Biochemist: The target is a bacterial cadherin-like domain-containing protein, with this sequence: VAGPTSYTVDEDNAITISDEQLLANSSDVEGAVSIDSVTYSGTDGVFQDNGDGTYTFMPNENFSGNISLDVIVADEQGAIDETTAGITVIEVNDPP

The starting minibinder is: SKYSSSLELLFFYKARREDGYELILRAYKVKGIYFVTARVYDPNGKMRRKVFQFKSKLMALMMAYLIIELFLQ

In silico complex, binder last:
């Protein structure tokens, strides 16, 4: 069973997350599990699947708050399950 | 809620070629969007993955078929 994960990044900075990180809260099931897809359907940043097991999210300029990535986990038998990866974009600075 | 009833596996395909390349392909529906995922391993285990999205089940299945045909040549 795949459990959700969470991450933080400062506003105006990109974050790159790996398959290994996304699987960190997966239950210890028999057989290998993998990340099958990661997608972002929101409008608060630019998401890129890099194709090599890593994913980059760049928040929109001046955005702070929470966003969620949709994560599909799969086993070697073809079974799939859905979880999430949350990214908290932390407000930085208030220039004087 | 804890479980999403909108997740539906449509198709799963796995094949290995004699040159050591392996394809793992899935098609599934998530929240009204049809996904086709293709994972290819080279003989050394290096992986590349692509995800395609469609609003049509037919287009997703056609993409899955095309990928399989190209892989098997």
């Amino acid at each position: 069973v795949a459990g959700p994960t969470s991450y933080t990044v400062d506003e105006d900075n990109a974050i790159t997350i790996s398959d290994e990180q996304l699987l960190a809260n997966s239950s210890d099931v028999e057989g290998a599990v993998s990340i099958d897809s990661v997608t972002y359907s929101g409008t608060d940043g630019v998401f890129q699947d890099n194709g090599d097991g890593t994913y980059t999210f760049m928040p929109n300029e001046n955005f702070s708050g929470n966003i969620s990535l949709d994560v599909i986990v799969a086993d070697e038998q073809g079974a799939i399950d859905e979880t999430t990866a949350g990214i908290t974009v932390i407000e930085v600075n208030d220039p004087p | 809620s804890k479980y999403s009833s909108s997740l539906e596996l449509l198709f799963f395909y796995k094949a290995r070629r004699e040159d050591g390349y392996e394809l793992i392909l899935r098609a599934y529906k998530v929240k009204g969007i049809y996904f086709v995922t293709a994972r290819v391993y080279d003989p050394n285990g290096k992986m590349r993955r692509k995800v395609f999205q469609f609003k049509s089940k037919l287009m997703a299945l056609m993409m899955a078929y095309l990928i399989i045909e190209l892989f098997l040549q």

Structural biologist: All structures and outcomes here are computed predictions, with no binding measurements behind them.

Biochemist: The first round makes the change Y28S in the binder's second strand. What happens?

Structural biologist: Predicted affinity is far lower than for the starting design, our reference. Y28 hydrogen-bonds to the target's D36 and S37 and lies against D36, I72 and I80. With serine, the model cannot place the binder reliably. Serine is probably too short to span that partly polar, partly hydrophobic patch.

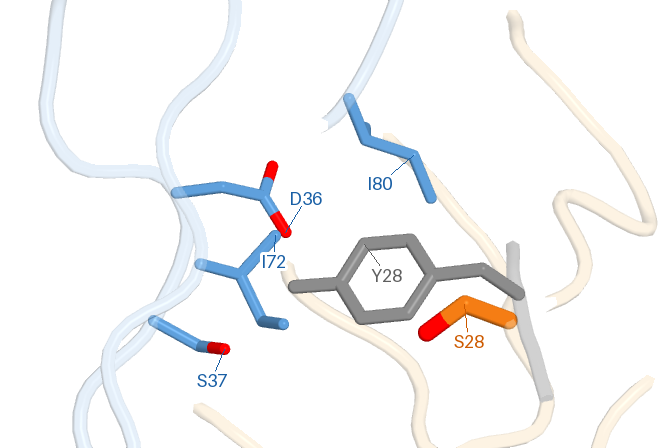
Y28S, with the old side chain in gray, the new one in orange, and target residues D36, S37, I72 and I80 in blue. Only one of the repeated predictions is pictured each time, with dashes for its possible hydrogen bonds; only those that persist from model to model count as bonds in the text.

Biochemist: What about R26N, on the same strand?

Structural biologist: It is predicted to be tolerated, with no real gain, so the reference stays. Arginine forms a salt bridge with target D36, touches A74 and hydrogen-bonds to the D75 backbone. Asparagine instead hydrogen-bonds to D36 and touches target I80. Elsewhere, gains and losses may offset each other: binder K14 and I24 reach target E76, while links to target E82 and the I35 and G51 backbones drop away.

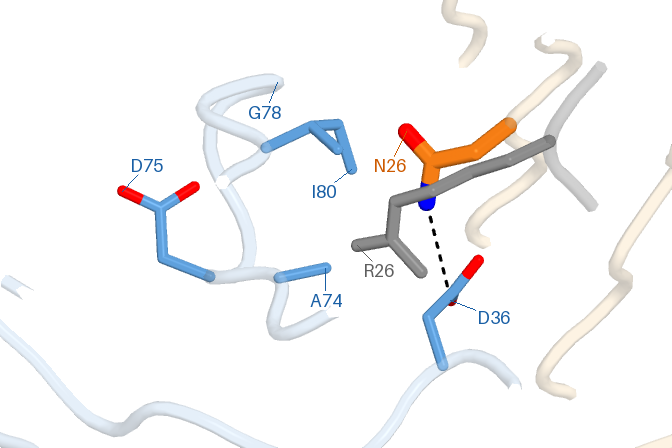
R26N beside target residues D36, A74, D75, G78 and I80.

Biochemist: And L9Q, in the first strand?

Structural biologist: The modelled interaction gets weaker. Like leucine, glutamine rests against target I80, and it adds a hydrogen bond to the G78 backbone, but binder K31 loses its salt bridge to target E82. The new bond may not repay putting a polar group beside hydrophobic I80.

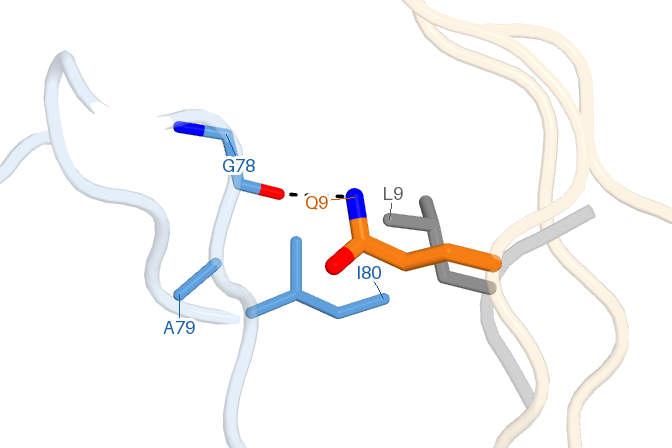
L9Q with target residues G78, A79 and I80.

Biochemist: How does L7F, nearby on that strand, fare?

Structural biologist: It is expected to hurt. Leucine sits against target I80 and D81, whereas phenylalanine keeps I80 and trades D81 for I72. Both side chains are hydrophobic, so shape is the likely problem.

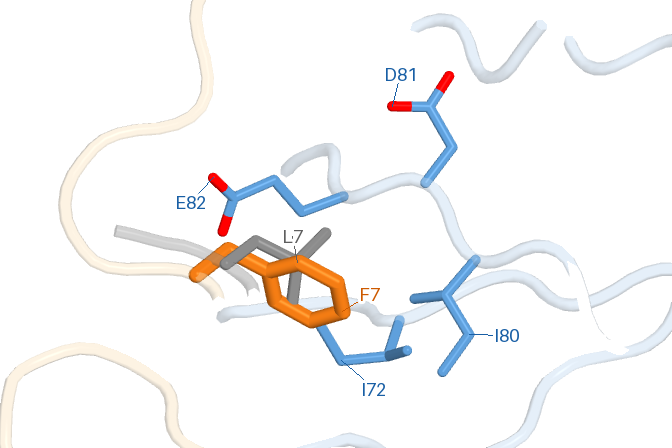
L7F with target residues I72, I80, D81 and E82.

Biochemist: What does R26A do?

Structural biologist: That design is far less likely to bind, by the model, and no dependable arrangement of the complex emerges. Arginine and asparagine both offer target D36 a polar partner, which alanine cannot. That suggests the partnership matters more than a positive charge here.

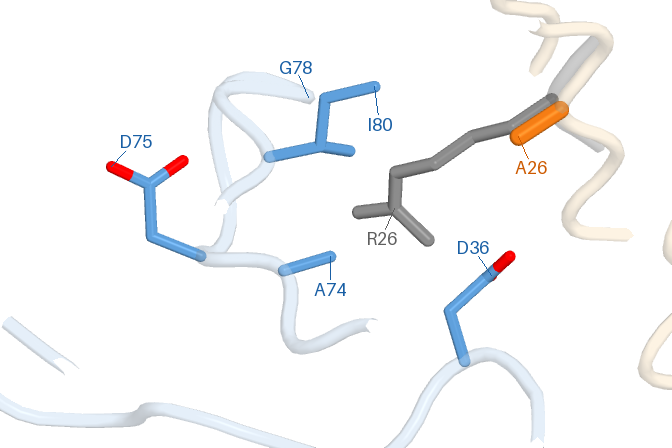
R26A with target residues D36, A74, D75, G78 and I80.

Biochemist: And Y28P?

Structural biologist: It is predicted to be severely damaging, and the binder's placement becomes uncertain. Like serine, proline lacks the ring that covers target I72 and I80. It also has no hydroxyl for D36 and S37, and may distort the strand.

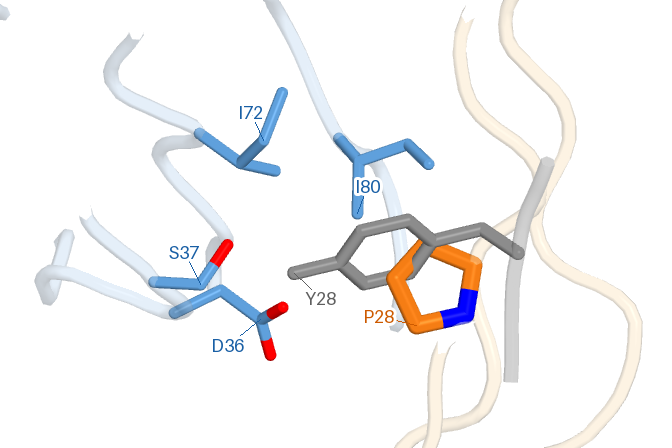
Y28P with target residues D36, S37, I72 and I80.

Biochemist: What comes of R39K, in the third strand?

Structural biologist: Predicted affinity is higher, and this becomes the reference. Lysine preserves arginine's hydrogen bond to the target's I35 backbone and adds another to S34. Its compact charged tip may fit this stretch of strand better than arginine's broad one.

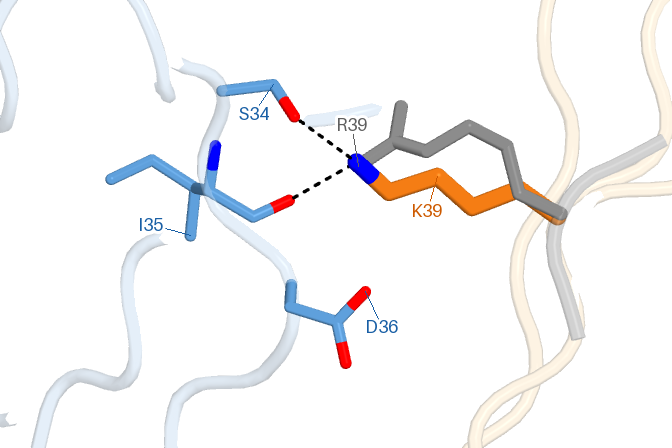
R39K with target residues S34, I35 and D36.

Biochemist: From there, what about K39Q?

Structural biologist: The modelled interaction weakens, so lysine stays. The hydrogen bonds to target S34 and I35 disappear, leaving glutamine only grazing I35 and D36. Binder R49 also loses a salt bridge with target D49. A long, positive side chain seems to suit this spot beside acidic D36.

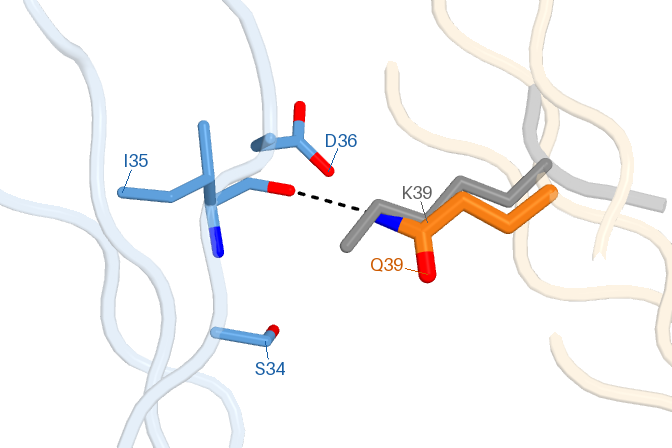
K39Q with target residues S34, I35 and D36.

Biochemist: Back in the first strand, how does L9S do?

Structural biologist: By the model, the design is less likely to bind. Serine still touches target I80, but binder F12 loses contact with target Q77. Together with the glutamine result, this points to a preference for a hydrophobic side chain against I80.

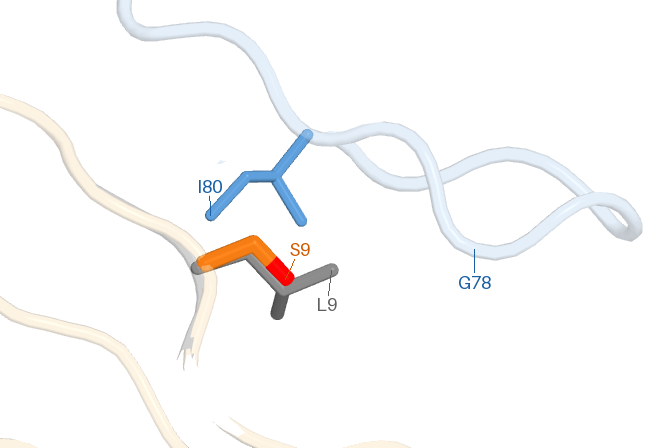
L9S with target residues G78 and I80.

Biochemist: What is the effect of F35R, in the third strand?

Structural biologist: It is expected to help, and joins R39K in the reference. Phenylalanine leans on target T39, while arginine hydrogen-bonds to target S37. The gain comes even though binder K31 loses its salt bridge to target E82 and binder V51 leaves S37. A polar side chain plausibly suits this hydroxyl-bearing surface better than an aromatic ring.

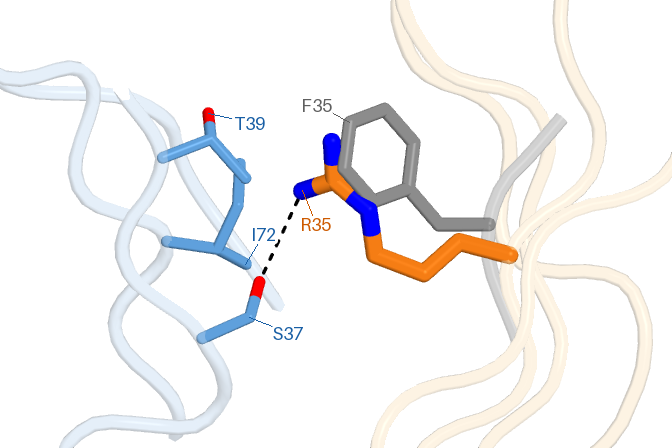
F35R with target residues S37, T39 and I72.

Biochemist: And L58I, in the binder's helix?

Structural biologist: Predicted affinity is about the same, and the change is not kept. Neither side chain has a lasting contact with the target.

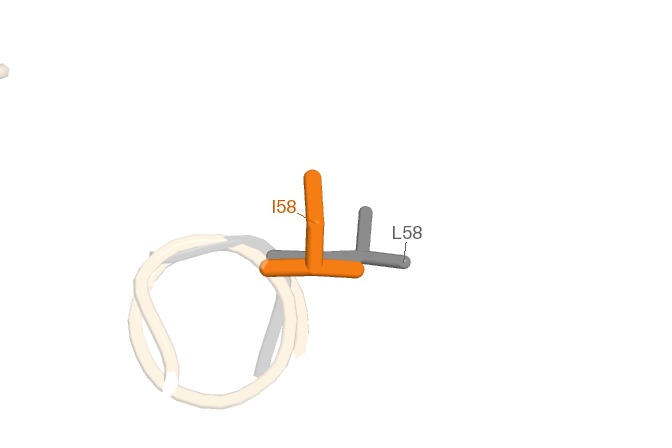
L58I, with no target residue close enough to draw.

Biochemist: What about T37Q, in the third strand?

Structural biologist: It is expected to hurt badly. Threonine nestles against target D36 and hydrogen-bonds to it, but with glutamine the model settles on no trustworthy complex. Glutamine can form hydrogen bonds too, so perhaps it is too long for the space, or supports the strand less well than branched threonine.

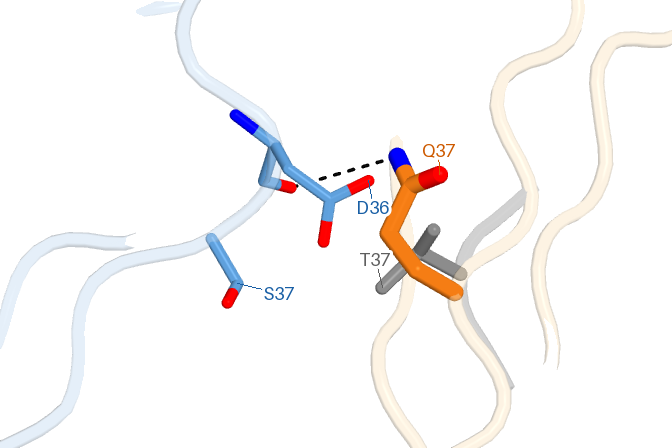
T37Q with target residues D36 and S37.

Biochemist: How does S5Y, in a binder loop, turn out?

Structural biologist: The modelled interaction is essentially unchanged, so serine remains. Neither residue steadily engages the target. Binder K31 regains its salt bridge with target E82, without evident benefit.

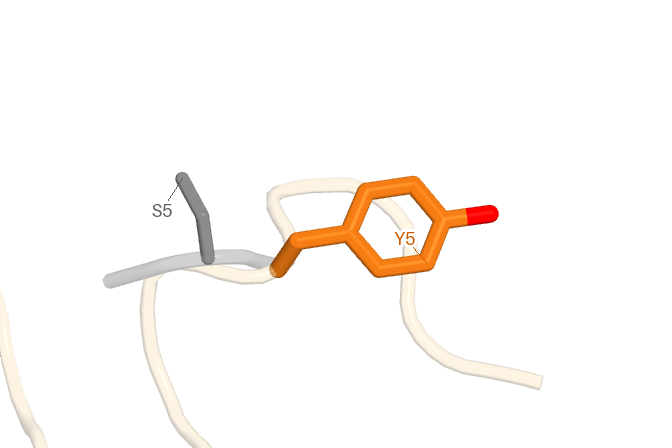
S5Y, with no target residue near enough to show.

Biochemist: And F11V, in the first strand?

Structural biologist: It is predicted to be tolerated, but offers no advantage and is not carried forward. Although its binder neighbour F12 touches the target, neither phenylalanine nor valine does so consistently here.

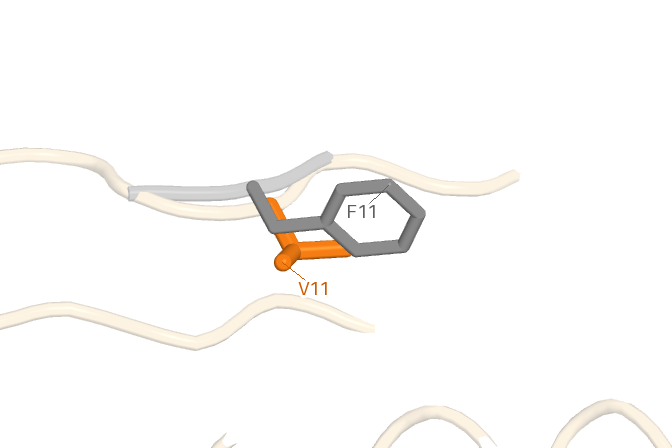
F11V, with no target residue within drawing range.

Biochemist: What does L7F do now that the reference carries R39K/F35R?

Structural biologist: Predicted affinity is much lower. Leucine here contacts target I80, D81 and E82, and phenylalanine retains only I80. Binder L9 and Y28 both lose target I80, and binder F12 loses target G78, although binder V51 regains target S37. The bulky ring appears to disrupt its neighbours' packing, which may explain the larger penalty this time.

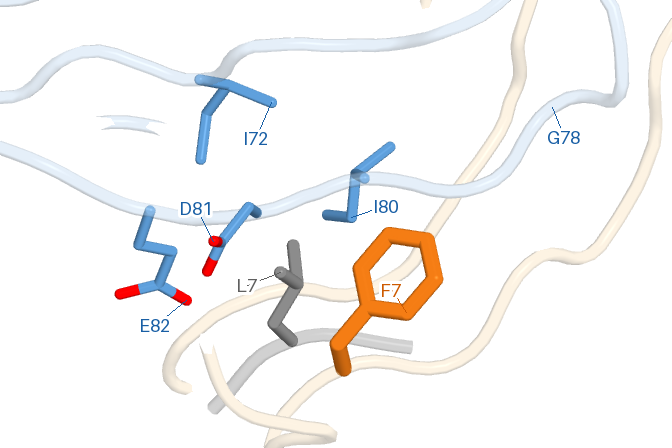
L7F with target residues I72, G78, I80, D81 and E82.

Biochemist: What about S56M, in a loop of the binder?

Structural biologist: The design is about as likely to bind as before, by the model, and the reference stands. Neither serine nor methionine makes a persistent contact with the target.

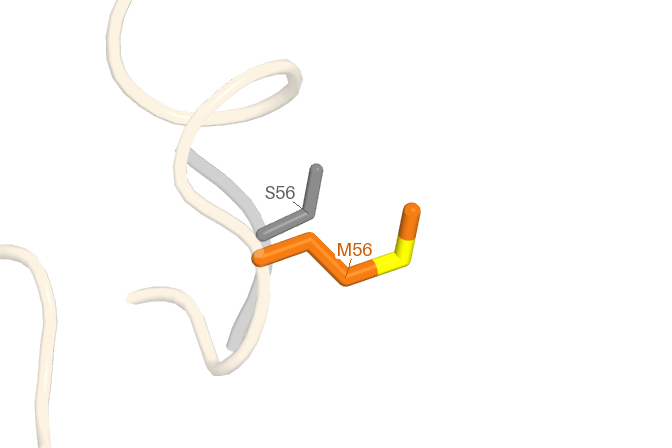
S56M, with no target residue close enough to appear.

Biochemist: Which design is best overall?

Structural biologist: The one carrying F35R/R39K, whose predicted affinity is far higher than the starting design's and whose interface is modelled with confidence. Its sequence is: SKYSSSLELLFFYKARREDGYELILRAYKVKGIYRVTAKVYDPNGKMRRKVFQFKSKLMALMMAYLIIELFLQ

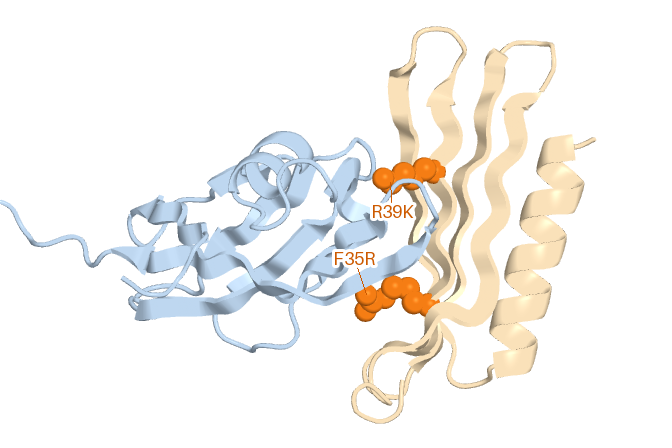
The whole final complex, with the target in pale blue, the binder in pale orange and the side chains changed by F35R/R39K as orange spheres.

Biochemist: So what does this target want from a binder?

Structural biologist: The predictions favor a sheet that gives polar partners to the target strand from S34 to S37 and hydrophobic cover to I72 and I80. Binder Y28 serves both regions. Target D36 is also met by a short threonine at binder position 37 and a hydrogen-bond donor, arginine or asparagine, at 26. Lysine is preferred at binder position 39, facing the target's I35 backbone, and arginine at 35, facing S37. Leucines at binder positions 7 and 9 cover target I80.

Around these, binder F12 rests on target Q77 and G78, and binder K31 and R49 form salt bridges with target D70 and D19 respectively, though no round tests those positions directly.

In the binder, the predictions argue against serine or proline at 28, alanine at 26, glutamine at 37 or 39, polar residues at 9 and phenylalanine at 7. The changes away from the interface make little predicted difference.